# Nanobody variants against a TY-Chap N-terminal domain

A tryptophan on a loop of the target offers its broad indole ring to the starting nanobody, and several binder side chains gather around it. The target is a TY-Chap N-terminal domain-containing protein from Actinomycetes. All structures and binding outcomes described here come from computation, not measurement.

Target sequence: MSEWAEFGRDLTEALRDVADRVFLIVFLPANPKVYVQFAGGQHEVEAQAAGPEVVPWADVSGMTEAGWVPPSGFDPPNWTFTLPVPALTAEYAALAQRCVVALRDVYQVSDPRGLVYKAWREGEWPAAAESWSDERIATRDVGENPLEMRWLKIPPAQG

Starting nanobody: QVQLQESGGGLVQAGGSLRLSCAGSGRNIDEFSDAWFRQAPGKEREFVSSIRGFTGRTVYRDSVKGRFTIARDNAANAVYLQMNSLKPEDTAVYYCAADDHSDGALYWGQGTQVTVSS

Predicted starting complex, target first:
Amino acid sequence: MSEWAEFGRDLTEALRDVADRVFLIVFLPANPKVYVQFAGGQHEVEAQAAGPEVVPWADVSGMTEAGWVPPSGFDPPNWTFTLPVPALTAEYAALAQRCVVALRDVYQVSDPRGLVYKAWREGEWPAAAESWSDERIATRDVGENPLEMRWLKIPPAQG
Amino acid sequence: QVQLQESGGGLVQAGGSLRLSCAGSGRNIDEFSDAWFRQAPGKEREFVSSIRGFTGRTVYRDSVKGRFTIARDNAANAVYLQMNSLKPEDTAVYYCAADDHSDGALYWGQGTQVTVSS
């Protein structure tokens, strides 16, 4: 099994753990502007890959061919894909493969074993219609940082 | 340690605009989540808006949607709240908060007063 095929399989499983309020960033420490990142919501996983203002040397035609939504907005505008959840295993695998194409083919990362990750679960915040008492604030889920991504064989980033 | 300082408050007539700023030290803005809360006299502190870490996703209290915009400026290591179409009901002390997503506490600024006159 190629190193990229193993990485893609591991990322497929890790993305299942990107639940509500979970964030995951996979990046190259030698060039941290090379990244894919994810935000978990109640009903979706939102993926981003570094956009042309972040990696201006990258060939953008490969990103659209892989199914990434072109950058829009500002600060910095990135390539995006939203995976509605619950999703099929094949749909998670397709998102993971989309990330492999970005990293391997567009950003020209030669070896996935050079990648690292950061992950965390954000603490609870009030929803748009909520007011929280001091007691509710004191009992909120405070999150977890760092969060171990048990399926990724690449190491967590230091520092 | 994380330290936050709000600025930009003041007195404004209804329908006017203000821009609040939350400058921070001891945090990397694109690794933290930031929020604005407000507290009017005699009321509980209430959530106004938040912006998530690296994704930049935003949440707004329903009563401010379309009028307020939260944004971050990574170069300035700051978070802003642009407040348009202000109403007297928006009068409060506005606090910024930051969350490093650990088992620790939220970090709070000292607050900035916003007063909206009719």
């Amino acid at each position: 099994m190629s190193e990229w095929a193993e990485f893609g399989r591991d990322l497929t499983e890790a993305l299942r753990d990107v639940a509500d309020r979970v964030f995951l960033i996979v990046f190259l420490p030698a060039n941290p502007k090379v990244y894919v990142q994810f935000a978990g919501g109640q009903h979706e996983v939102e993926a981003q890959a570094a956009g042309p203002e972040v990696v201006p040397w990258a060939d953008v035609s490969g990103m659209t061919e892989a199914g990434w939504v072109p950058p829009s907005g500002f600060d910095p505008p990135n390539w995006t894909f939203t995976l509605p959840v619950p999703a099929l295993t094949a749909e998670y695998a397709a998102l993971a493969q989309r990330c492999v194409v970005a990293l391997r083919d567009v950003y020209q990362v030669s070896d996935p074993r050079g990648l690292v990750y950061k992950a965390w679960r954000e603490g609870e915040w009030p929803a748009a219609a909520e007011s929280w008492s001091d007691e509710r604030i004191a009992t909120r889920d405070v999150g977890e940082n760092p969060l171990e991504m048990r399926w990724l064989k690449i190491p967590p980033a230091q520092g | 340690q994380v330290q936050l300082q709000e600025s930009g408050g003041g007195l404004v007539q209804a329908g006017g605009s203000l821009r609040l700023s939350c400058a921070g030290s001891g945090r990397n803005i694109d690794e933290f989540s930031d929020a604005w809360f407000r507290q009017a006299p005699g009321k509980e502190r209430e959530f106004v808006s938040s912006i998530r870490g690296f994704t930049g996703r935003t949440v707004y209290r329903d009563s401010v949607k379309g009028r307020f915009t939260i944004a971050r400026d990574n170069a300035a290591n700051a978070v802003y709240l642009q407040m348009n179409s202000l109403k007297p009901e928006d009068t409060a002390v506005y606090y910024c908060a930051a969350d490093d997503h650990s088992d620790g506490a939220l970090y709070w600024g000292q607050g900035t007063q916003v007063t909206v006159s009719s």

Both chains are numbered sequentially, without an antibody numbering scheme. The tryptophan is target W125, contacted by binder A35, F37, D99 and L106. The binder's CDR2 covers a hydrophobic patch formed by target F23, I25 and W120, and binder R52 and R57 pair with nearby glutamates. Each variant is built on the running best and compared with it.

## L106→W

The CDR3 replacement L106→W is predicted to diminish binding. Leucine rests against target W125 and R140, whereas the tryptophan variant cannot be placed on the target with confidence. The indole may be too bulky for this space. The starting design remains the running best.

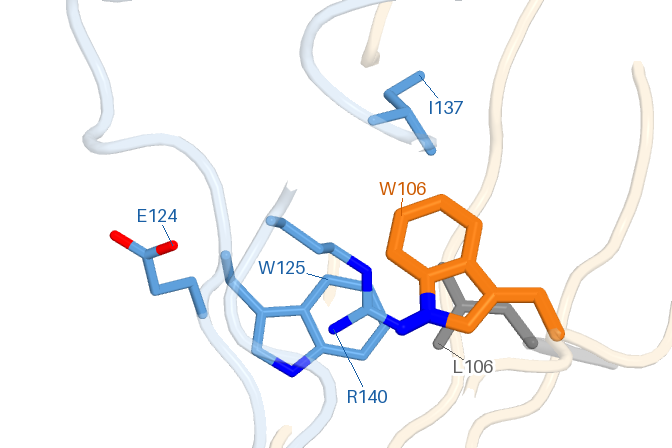
L106→W near target W125 and R140, with the old side chain gray, the new one orange and target residues blue. Here and below, any dashes link polar atoms that lie close in one sampled model; the text follows the consensus of the predictions, so the two can differ.

## G104→L

G104→L, also in CDR3, is predicted to boost binding. Glycine only grazes target V142, while leucine lies against G143 and E144, probably covering loop surface that was left bare. Binder F54 also gains contact with target F23, although two backbone hydrogen bonds to target N145 disappear. L104 is carried forward.

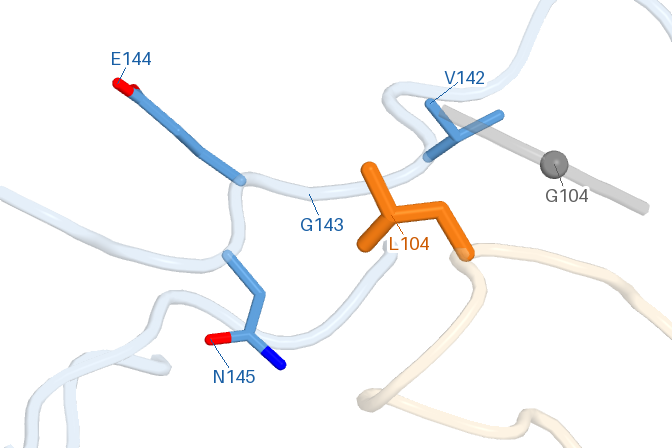
G104→L beside target V142, G143, E144 and N145.

## T55→I/D99→N/H101→S

Together, T55→I/D99→N/H101→S are predicted to strengthen binding. In CDR2, the more hydrophobic I55 leaves target F23 for A39, E46 and Q48. In CDR3, N99 trades a salt bridge with target R140 for a hydrogen bond, keeps its contacts with W125 and the G123 backbone, and adds packing against E122 and G123. A neutral amide may sit more comfortably than aspartate beside that glutamate. S101 preserves the histidine's contacts with target W120 and N145. Their contributions cannot be separated, and all three enter the running best.

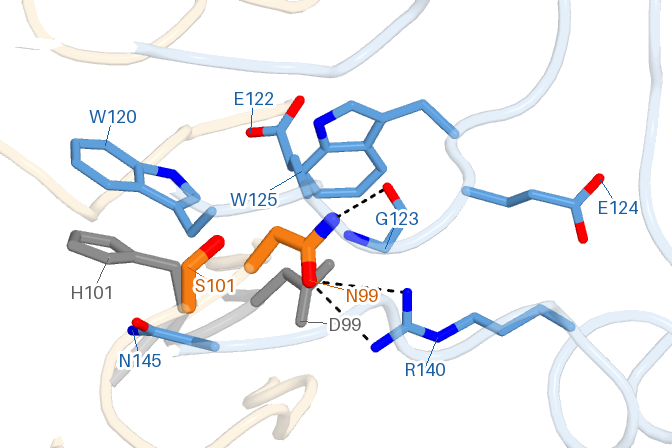
D99→N and H101→S among target W120, E122, G123, W125, R140 and N145.

## D30→P/V59→L

With D30→P/V59→L, predicted binding is essentially unchanged. P30 in CDR1 keeps the contact with target I25 and adds W120, but neighboring E31 loses its hydrogen bond to target N145. In CDR2, leucine at 59 only brushes target A128, as valine does. Neither replacement is kept.

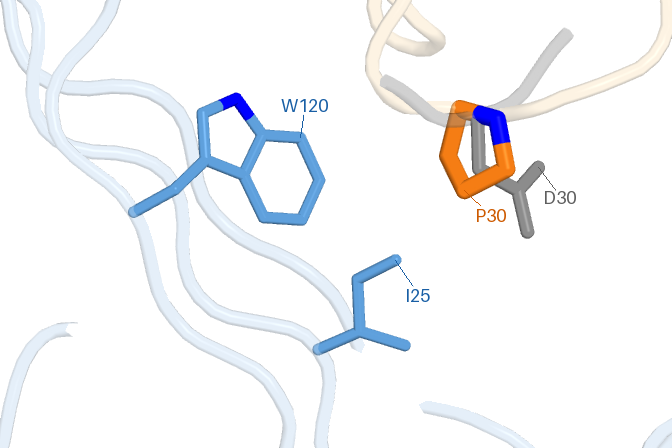
D30→P next to target I25 and W120.

## L104→E/A105→P

The CDR3 pair L104→E/A105→P is expected to hurt greatly. Before the change, L104 lies against target G143 and E144, and A105 skims R140. Afterward, no reliable binding arrangement emerges. Glutamate could be repelled by target E144, or proline could distort the binder loop. The pair is dropped.

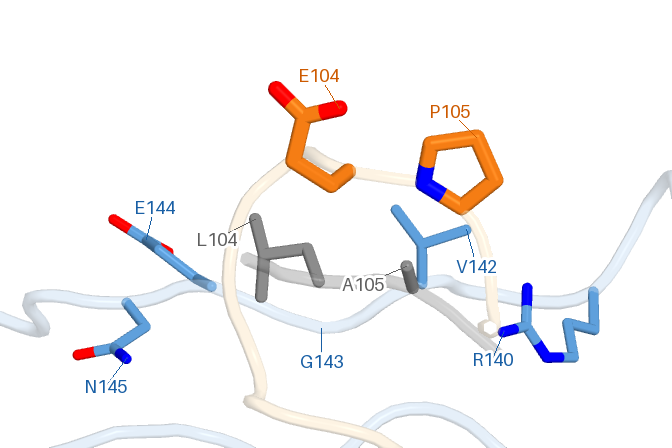
L104→E and A105→P near target R140 and V142 through N145.

## R52→E/N99→E

R52→E/N99→E is far inferior by the score. E52 in CDR2 still touches target F23, and E99 forms a salt bridge with R140, but E99 lacks the asparagine's packing against E122, G123 and W125. Both new carboxylates also lie close to target E122, so repulsion plausibly outweighs the new ion pair. The running best stands.

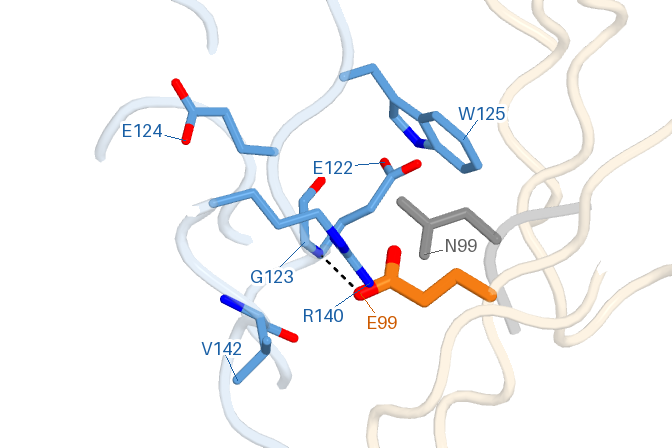
N99→E among target E122, G123, W125 and R140.

## F54→Y/L104→V

F54→Y/L104→V is predicted to weaken binding substantially. F54 in CDR2 contacts target F23, I25, Q37, F38 and W120, of which tyrosine retains only I25 and W120. The shorter V104 touches target V142 and G143 but no longer reaches E144. Binder E31 also loses target W120 and N145. This variant alone cannot show which replacement is responsible, and both are discarded.

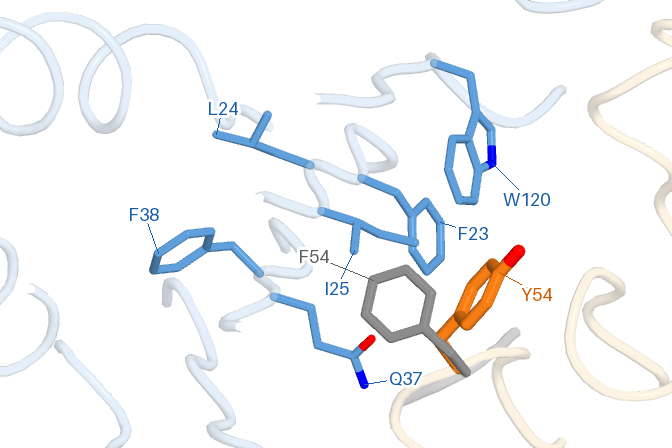
F54→Y beside target F23, I25, Q37, F38 and W120.

## L106→I

L106→I leaves the design about level by the score. Isoleucine stays against target R140 but loses W125, and binder A97 also loses contact with that ring. An aliphatic side chain of the same size seems to be tolerated despite the thinner packing. L106 stays.

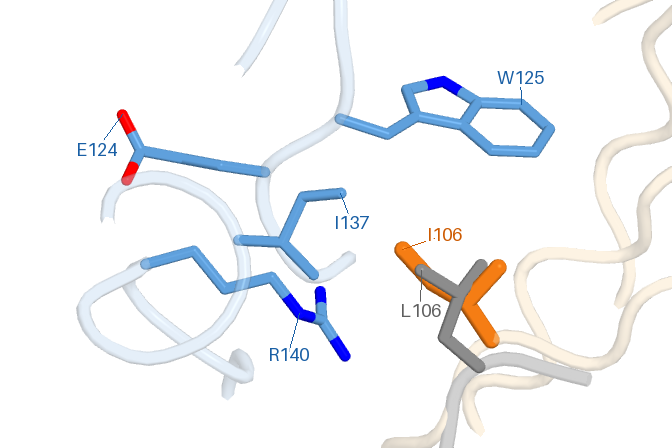
L106→I near target W125, I137 and R140.

## R52→S/R57→Y

Replacing both CDR2 arginines, R52→S/R57→Y, is predicted to diminish binding. S52 keeps the contact with target F23 and hydrogen bonds to E122. Y57, however, makes only glancing contact where arginine forms salt bridges with target E44 and E46. Binder F54 also loses target F23 and F38. Removing both positive charges from this acidic region may be the cost, and the variant is set aside.

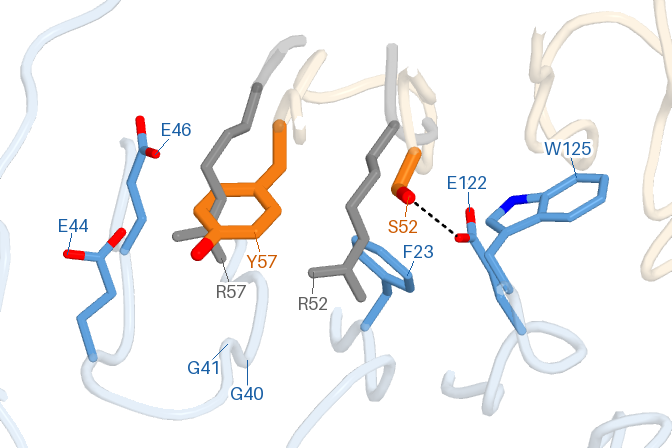
R52→S and R57→Y with target F23, E44, E46 and E122.

## N99→R/L106→Y

N99→R/L106→Y is expected to hurt by a wide margin, and the binder shifts on the target. R99 still touches target W125 but gives up E122, G123 and R140, instead hydrogen bonding to the backbone of P126, A127 and E130. Y106 leaves target W125 and R140 for the A128 backbone. The two larger side chains probably cannot fit the original arrangement. Neither is retained.

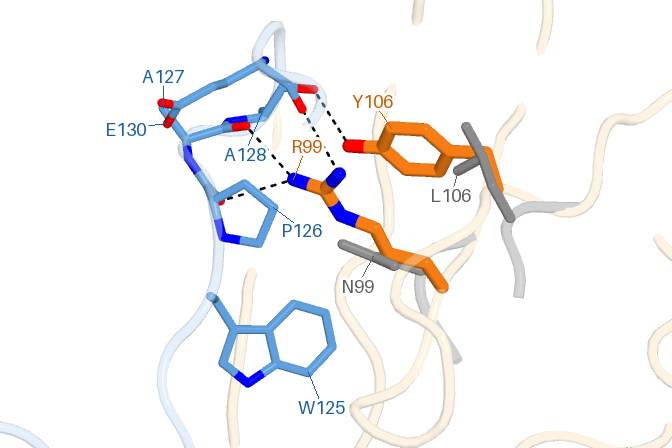
N99→R and L106→Y near target W125 through A128 and E130, with the old binder laid onto the new pose.

## A98→G/S101→T/L104→Y

The CDR3 variant A98→G/S101→T/L104→Y is inferior by the score. Position 98 remains at the fringe of target W125. T101 keeps target W120 and adds E122, but loses the backbone hydrogen bond to N145. Y104 spreads over target V142, G143 and E144 and hydrogen bonds to R140 and N145. Those added contacts do not explain the decline, though glycine may loosen the loop and a few contacts elsewhere are lost. The running best is unchanged.

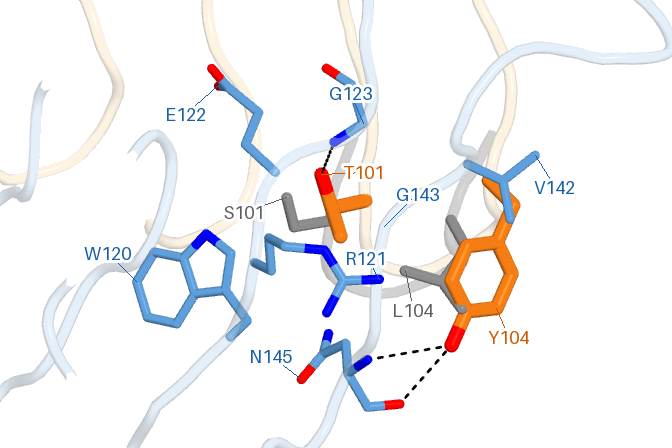
S101→T and L104→Y with target W120, E122, V142, G143 and N145.

## D30→E/R57→S

D30→E/R57→S makes little difference to predicted binding. E30 exchanges packing against target I25 for a salt bridge with K118. S57 replaces the salt bridges to target E44 and E46 with a hydrogen bond to E46. Either those bridges are dispensable or the new one compensates. The pair is not adopted.

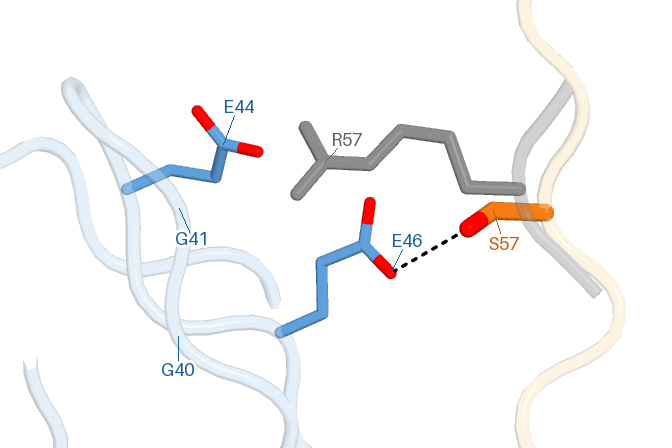
R57→S facing target G40, G41, E44 and E46.

## D30→E/F54→Y/S102→E

By the score, D30→E/F54→Y/S102→E is comparable to the running best. Here E30 leaves target I25 without finding a stable partner, and position 102 in CDR3 stays marginal to target N145. Y54 again has a narrower footprint than phenylalanine, on target I25 and W120, and adds a backbone hydrogen bond to Q37. Its tolerance here suggests that valine at 104, or that particular pairing, caused the earlier large decline. Nothing is carried forward.

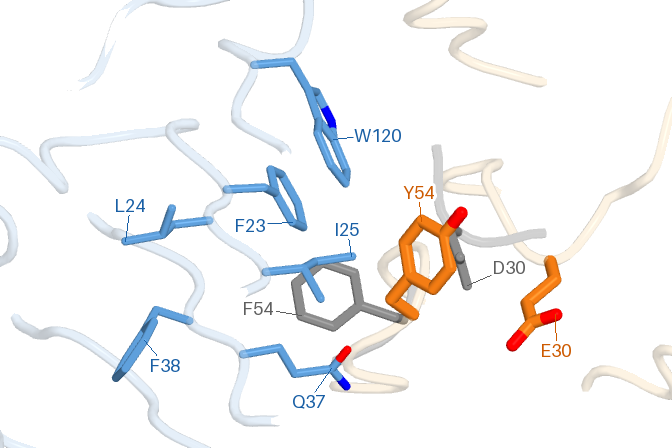
F54→Y and D30→E near target F23, I25, Q37, F38 and W120.

## F32→I/R57→S

F32→I/R57→S is superior by the score. Position 32 in CDR1 has no lasting target contact before or after. S57 again trades two salt bridges for a hydrogen bond to target E46, but this time binder R52 takes over the bridges to E44 and E46. Binder F47 gains target A127, while N99 loses its hydrogen bond to target R140. Since the previous S57 variant is neutral, I32 may contribute indirectly through loop shape, though it is never tested alone. Both join the running best.

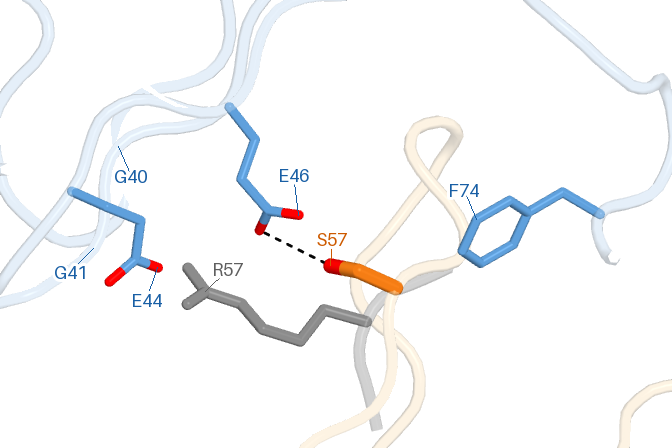
R57→S near target G40, G41, E44, E46 and F74.

## E31→K/V59→S/L106→Y

E31→K/V59→S/L106→Y is predicted to weaken binding. K31 keeps target W120 and N145 but cannot form the salt bridge with K118. S59 loses a faint contact with target A128. Y106 stays against target R140 and hydrogen bonds to the G123 and E124 backbone, yet leaves W125. Every variant with an aromatic residue at 106 has fared worse, which suggests a size limit there. The three replacements are dropped.

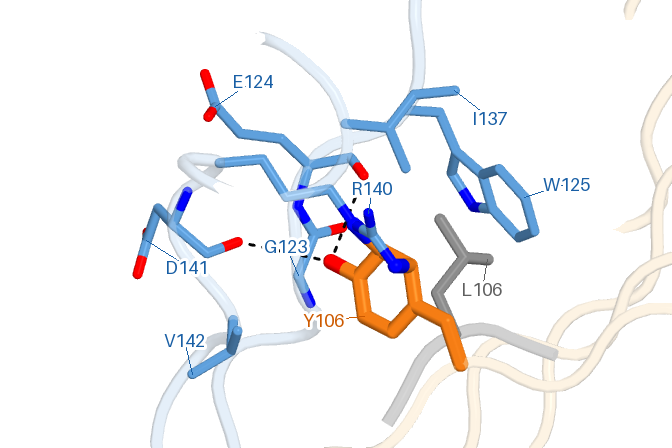
L106→Y among target G123, E124, W125 and R140.

## D34→M/F54→Y

D34→M/F54→Y is expected to help. Methionine at 34 in CDR1 lies at the edge of target W125, as aspartate does, and Y54 once more keeps only target I25 and W120 from the phenylalanine's contacts. Binder R52 gains packing against target F23 and A39, and framework R72 forms a salt bridge with target D75, while binder E31 loses its contacts. The replaced residues' own contacts do not explain the gain, although methionine may settle the binder's structure better than a charged residue. Both are kept.

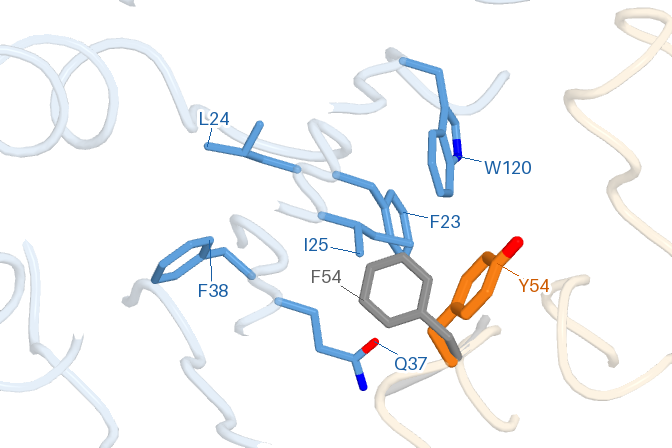
F54→Y against target F23, I25, Q37, F38 and W120.

## The resulting design

The overall best carries F32→I/D34→M/F54→Y/T55→I/R57→S/D99→N/H101→S/G104→L. It is far superior to the starting design by the score, and its interface is predicted with confidence.

Final sequence: QVQLQESGGGLVQAGGSLRLSCAGSGRNIDEISMAWFRQAPGKEREFVSSIRGYIGSTVYRDSVKGRFTIARDNAANAVYLQMNSLKPEDTAVYYCAANDSSDLALYWGQGTQVTVSS

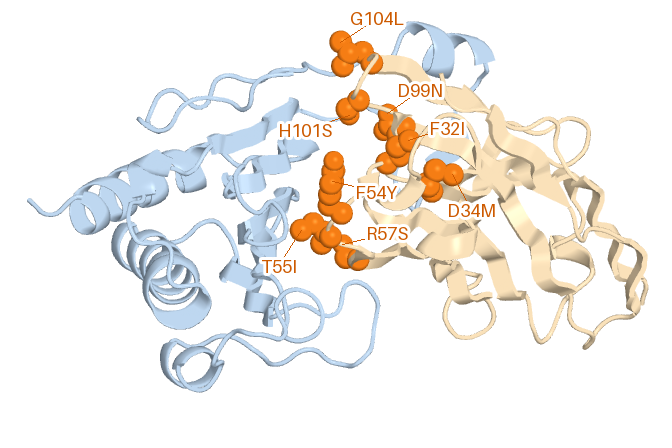
The whole final complex, with the target pale blue, the binder pale orange and side chains that differ from the start as orange spheres.

## What this target wants from a binder

The predictions favor a snug enclosure for target W125, supplied by binder S33, A35, F37, N99 and L106. The framework extends this interface, with binder residues 44 to 47 lying along target A127, A128 and E130 through S133.

In CDR3, they favor leucine at 104 against target V142 through E144, and leucine or isoleucine at 106. Neutral N99 and small S101 fit beside target E122 and W120, although their support comes from a combined change.

In CDR2, they favor an aromatic ring at 54 over target I25 and W120, hydrophobic I55 against the strands bearing target A39 and Q48, and arginine at 52 near the target's glutamates. Serine suffices at 57 when R52 is present. In CDR1, I32 and M34 accompany predicted gains with little direct contact, and the contacts of binder E31 appear dispensable.

The predictions argue against aromatic bulk at 106, new negative charges near target E122 or E144, and removing both CDR2 arginines. Variants with arginine at 99, valine or tyrosine at 104, or proline at 105 also fare worse. Apart from tryptophan at 106, these warnings come from combined replacements, so the responsible residue remains an inference.